Target, a bacterial NADPH azoreductase: MTEITAAMLVGSLRTGSINQRLARAIARYAPDTLRFRWIEMQDMPFYNGDLEVDRPAAVRAFVAAMQEVEAACIVTPEYNRSIPALLKNAIDWGSKPAAENVWRDRVIAMTGASPGGIGTAVGQQHLRQILAIQSATVLPGETYISFKTPDMIAEDGEIADPEVRAFIAGFAARFAALALRMR

Starting binder, a nanobody: EVQLLESGGGLVQPGGSLRLSCAASGRTSSVRVMGWFRQAPGKGREFVATIYVYSGTAYYGDSVKGRFTISRDNSKNTAYLQMNSLRAEDTAVYYCAATKRPGDGLEDPDYYQYWGQGTQVTVSS

The site spans the target's helical residues V63, A64, Q67 and E68, strand residues T5, R35 and R37, and loop residues including M1, V69, E70 and R183. The nanobody meets it with its CDR2 and CDR3 loops. Positions are numbered sequentially along each chain, without an antibody scheme.

Every structure and effect here is a computed prediction, unconfirmed by experiment. Each round mutates the template, the best design so far, and is compared with it.

Q: What happens with Y to W at position 52 in CDR2 and Y to I at position 111 in CDR3?

A: The predicted effect is strongly negative. Binder Y52 rests against target E68, and Y111 against target M1, but the mutant cannot be placed reliably. The larger tryptophan may crowd E68, though either mutation could be responsible.

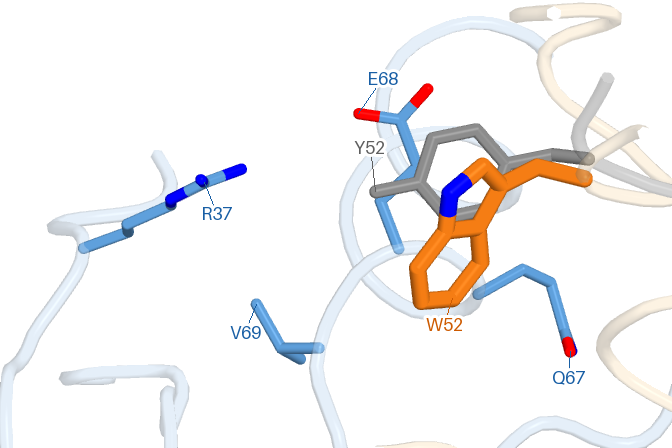
Y to W at position 52 near target R37, Q67, E68 and V69, with the old side chain gray, the new one orange and the target blue. Only one of the repeated predictions is pictured each time, with dashes for its possible hydrogen bonds; a bond that most other predictions lack is treated as absent in the text.

Q: How does T to H at position 57 in CDR2 fare?

A: The calculation favors it, and it becomes the template. Like threonine, histidine lies against target E68 and hydrogen-bonds to it, while binder S55 loses a backbone hydrogen bond to target Q67. The ring may fit the acidic side chain better, but the contacts alone do not explain the gain.

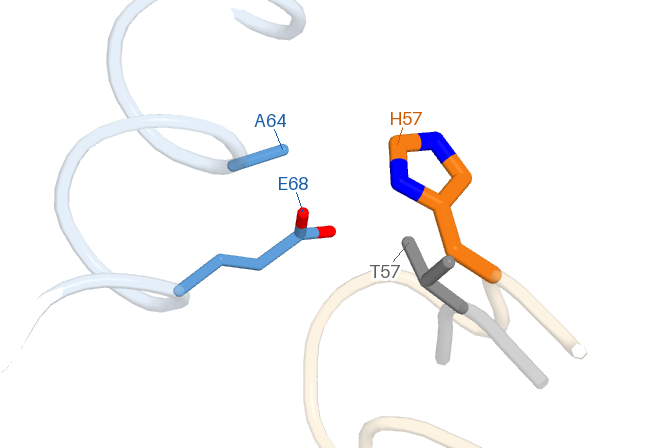
T to H at position 57, with target A64 and E68.

Q: What about H to A at position 57 with R to L at position 101 in CDR3?

A: This design is less likely to bind, by the model, and its placement is uncertain. Leucine removes a positive charge near target R183, but alanine cannot make histidine's hydrogen bond to target E68. That loss may contribute.

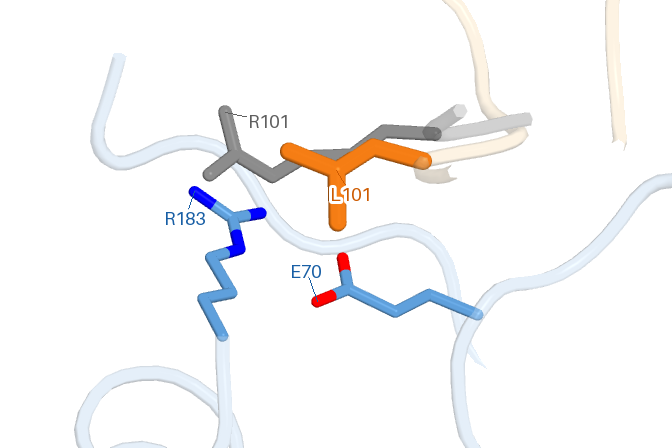
R to L at position 101, with target E70 and R183.

Q: And G to L at position 103 in CDR3?

A: It is strongly disfavored by the calculation. Binder G103 forms a backbone-to-backbone hydrogen bond with target E68, and with leucine no dependable complex emerges. Such a close approach probably leaves little room for a side chain.

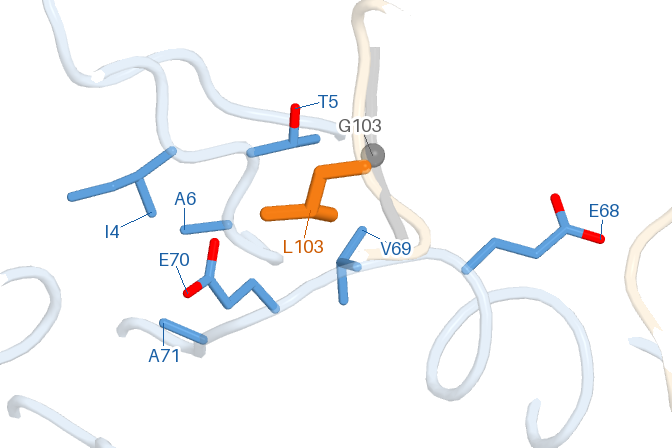
G to L at position 103, overlaid on the earlier pose near target T5, E68, V69 and E70.

Q: What follows from S to E at position 55 in CDR2 and D to W at position 104 in CDR3?

A: The predicted effect is sharply negative, with no trustworthy binding arrangement. Binder S55 hydrogen-bonds to target E68, which a glutamate could repel. Binder D104 makes a backbone hydrogen bond to target T5 and a salt bridge to R37, and tryptophan lacks the charge for that bridge.

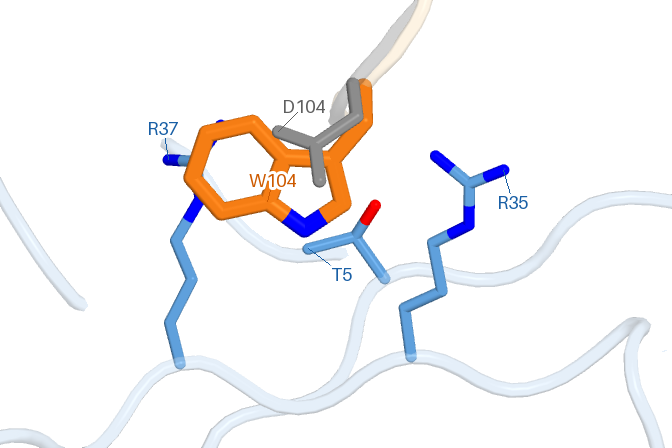
D to W at position 104, overlaid on the earlier pose near target T5, R35 and R37.

Q: What do T to S at position 99 and K to R at position 100 do in CDR3?

A: The predicted effect is about neutral, so the template stays. Neither binder position touches the target consistently, before or after, and both mutations preserve the side chain's character.

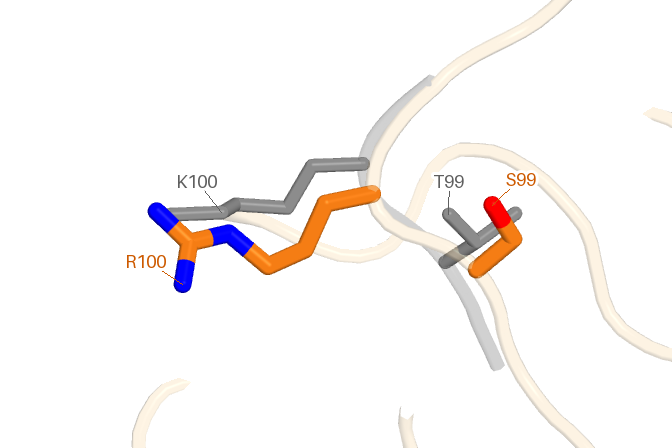
T to S at position 99 and K to R at position 100, with no target residue close enough to draw.

Q: How about Y to E at position 59 in CDR2 with Y to F at position 111?

A: By the model, binding becomes far less likely, and the docking is unreliable. Binder Y59 only grazes target E68, and Y111 brushes target M1 and E3. Such light contacts explain little, although a new negative charge near E68 may be unwelcome.

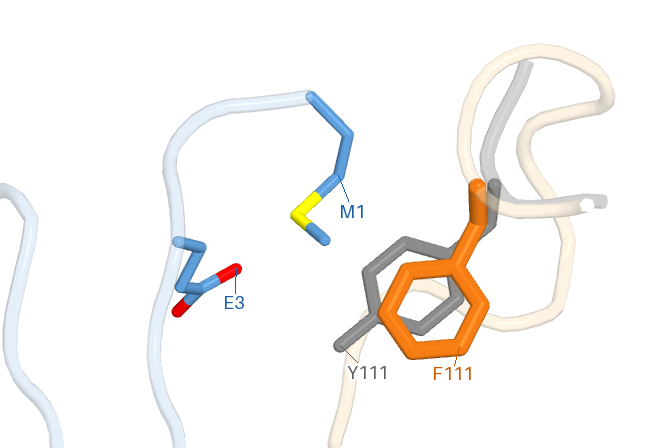
Y to F at position 111, with target M1 and E3.

Q: What comes of R to I at position 101 with Y to I at position 111?

A: The predicted effect is positive, and both mutations enter the template. Binder R101 sits against target R183, like charge beside like charge, whereas I101 nestles against E70 and R183 without that repulsion. Binder I111 settles onto target M1, which tyrosine only brushes. Either change could supply the gain.

This isoleucine at 111 also appears in the first round, which casts suspicion there on W52.

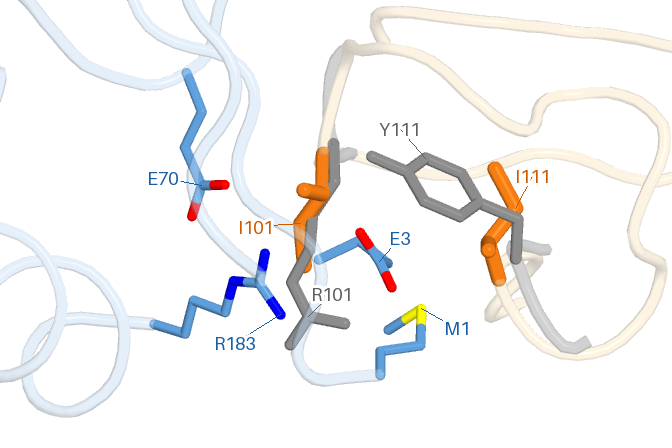
R to I at position 101 and Y to I at position 111, with target M1, E3, E70 and R183.

Q: What does Y to F at position 54 in CDR2 do?

A: The calculation shows no real preference, and the template is unchanged. Both rings lie against target V63, A64, Q67 and E100. Phenylalanine gives up tyrosine's hydrogen bond to E100, suggesting that this bond adds little.

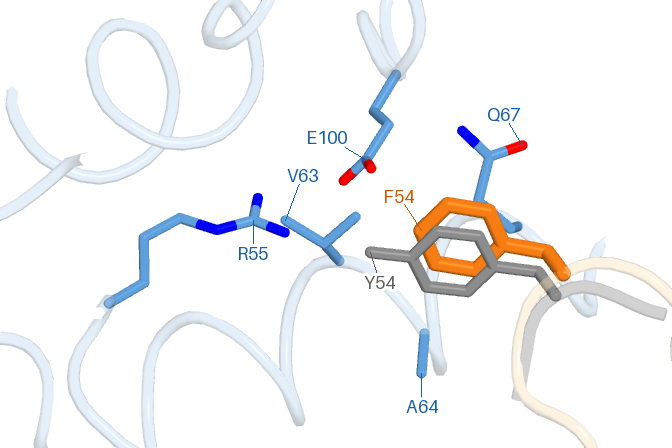
Y to F at position 54, with target V63, A64, Q67 and E100.

Q: And D to N at position 104 with Q to N at position 113, both in CDR3?

A: The pair is heavily disfavored by the calculation. Binder N104 keeps the backbone hydrogen bond to target T5 but loses the salt bridge to R37. Position 113 has no lasting target contact in either form, so the missing charge is the likelier cause.

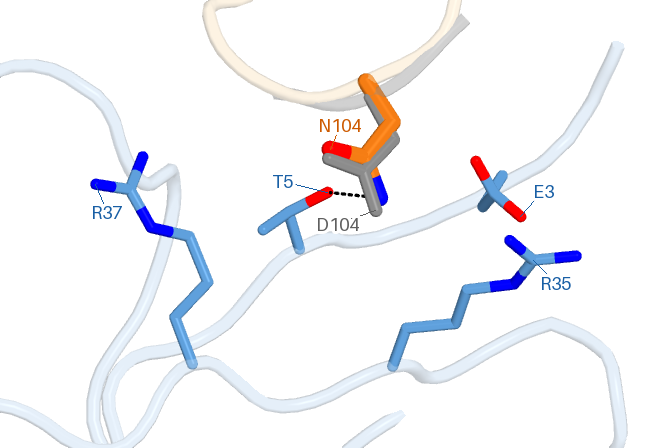
D to N at position 104, with target E3, T5, R35 and R37.

Q: What happens when V to L at position 53 in CDR2 accompanies Y to F at position 54?

A: The design is more likely to bind, by the model, and both mutations are carried forward. Binder F54 again covers target V63, A64, Q67 and E100 without the hydrogen bond. Since F54 alone is neutral, L53 appears to make the difference. It has no persistent target contact, so it may act by shaping the loop.

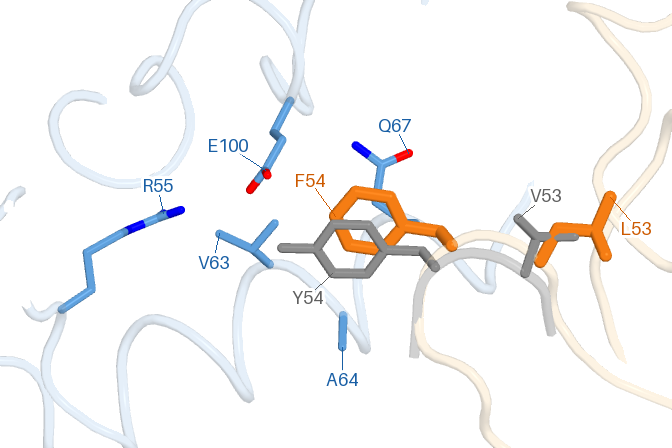
V to L at position 53 and Y to F at position 54, with target V63, A64, Q67 and E100.

Q: How do D to Y at position 104 and I to W at position 111 fare?

A: Their predicted effect is negative. Binder Y104 keeps the backbone bond to target T5 and leans on T5 and R35, while W111 reaches target E3 as well as M1. However, the salt bridge to R37 disappears, as does binder G103's backbone bond to E68. The added surface apparently cannot replace these polar links.

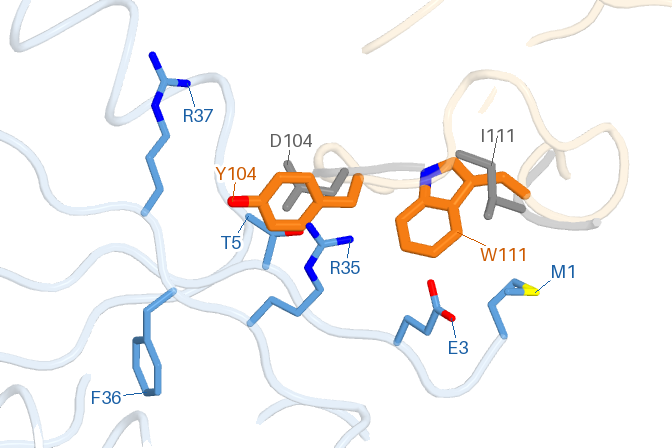
D to Y at position 104 and I to W at position 111, with target M1, E3, T5, R35 and R37.

Q: What about I to P at position 101?

A: The model makes this mutant much less likely to bind. Binder I101 rests on target E70 and R183, while the proline version finds no convincing position. Proline restricts the backbone and may distort the neighboring CDR3 contacts.

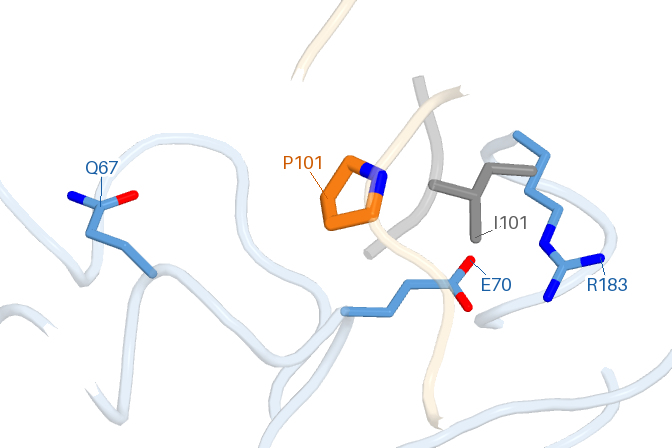
I to P at position 101, overlaid on the earlier pose near target Q67, E70 and R183.

Q: What results from Y to S at position 59 with P to Y at position 102 in CDR3?

A: A large negative effect is predicted, and the complex is poorly defined. Binder P102 fits against target E68, V69 and E70, where tyrosine may be too bulky. Serine also removes the ring that skims E68 from position 59, so the cause remains unresolved.

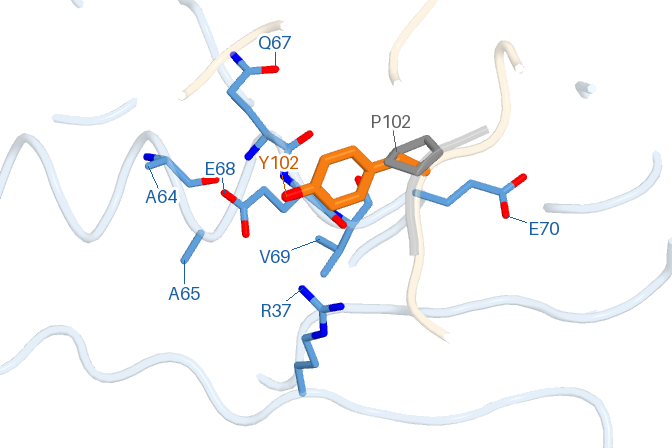
P to Y at position 102, overlaid on the earlier pose near target E68, V69 and E70.

Q: And Y to P at position 52 with D to W at position 104?

A: The calculation strongly disfavors them and yields no reliable placement. In the template, binder Y52 lies against target E68 and hydrogen-bonds to R37, while D104 pairs with R37's charge. Neither new side chain can preserve its link to that arginine, which plausibly accounts for the drop.

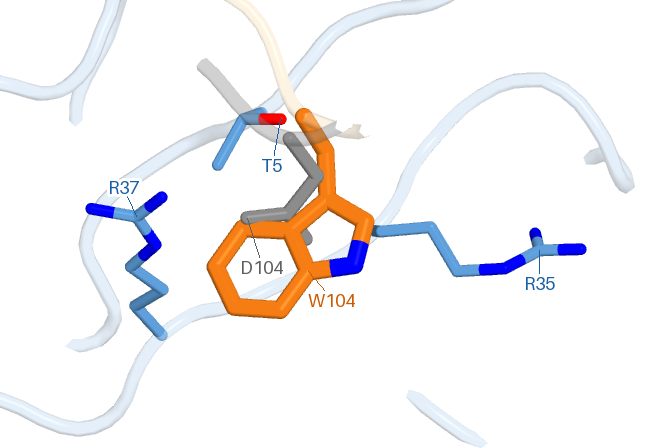
D to W at position 104, overlaid on the earlier pose near target T5, R35 and R37.

Q: What do F to Y at position 54 and G to Q at position 103 bring?

A: Predicted binding becomes far less likely. Binder Q103 loses the backbone bond to target E68 and only brushes E3, T5, E68 and R183. Binder Y54 just grazes Q67, although D104 gains contact with T5. Tyrosine at 54 is tolerated earlier, so losing glycine is the more probable cause.

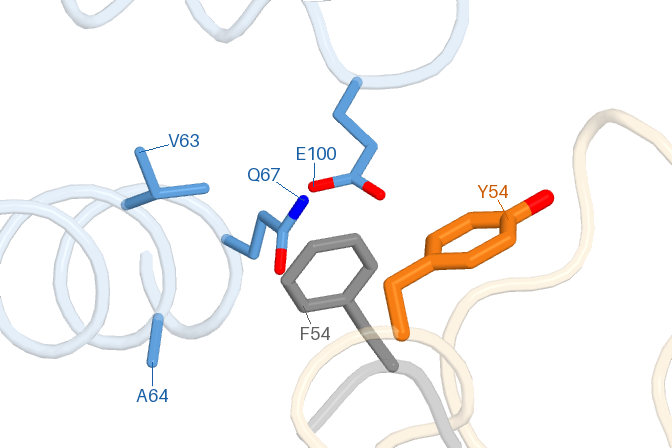
F to Y at position 54, with target V63, A64, Q67 and E100.

Q: How does I to L at position 101 fare?

A: It is disfavored by the calculation. Binder L101 still touches target R183 but trades E70 for M1. The two side chains are equally sized and nonpolar, so isoleucine's branching near the backbone probably suits this spot better.

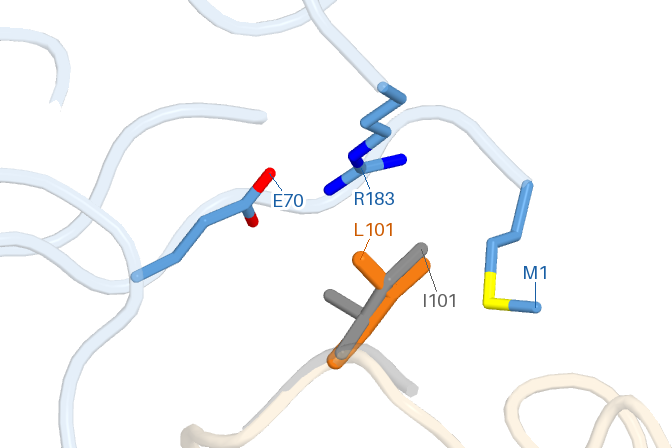
I to L at position 101, with target M1, E70 and R183.

The best design overall comes from round 11 and carries L53, F54, H57, I101 and I111. Its modelled interface is confident, and it is predicted to be far more likely to bind than the start.

Final sequence: EVQLLESGGGLVQPGGSLRLSCAASGRTSSVRVMGWFRQAPGKGREFVATIYLFSGHAYYGDSVKGRFTISRDNSKNTAYLQMNSLRAEDTAVYYCAATKIPGDGLEDPDIYQYWGQGTQVTVSS

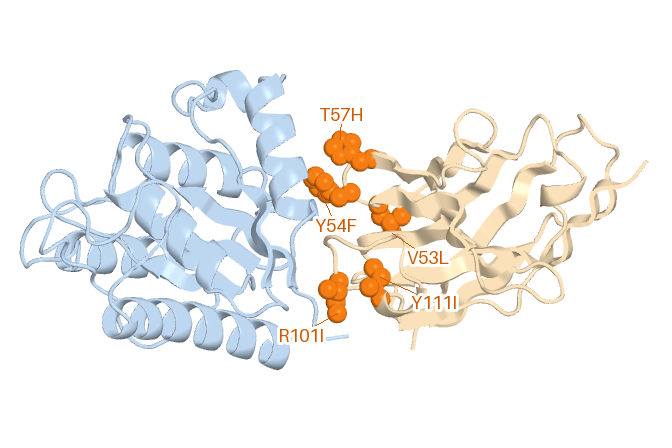
The final complex, with the target pale blue, the binder pale orange and side chains that differ from the start as orange spheres.

The predictions favor a binder that surrounds target E68, with hydrogen bonds from S55 and H57, close contact from Y52 and P102, and a backbone bond from glycine at 103. Target R37 appears to want an acidic partner, D104, supported by a hydrogen bond from Y52.

Around that polar center, the model prefers isoleucine at 101 against target E70 and R183, in a design that also has isoleucine at 111 against M1. An aromatic ring at 54 covers target V63, A64, Q67 and E100, with leucine favored beside it at 53.

The calculations argue against a side chain at 103, and against proline or leucine at 101. Less certainly, because these come from paired mutations, they discourage removing the charge at 104, replacing Y52, Y59 or P102, and placing acidic residues near target E68.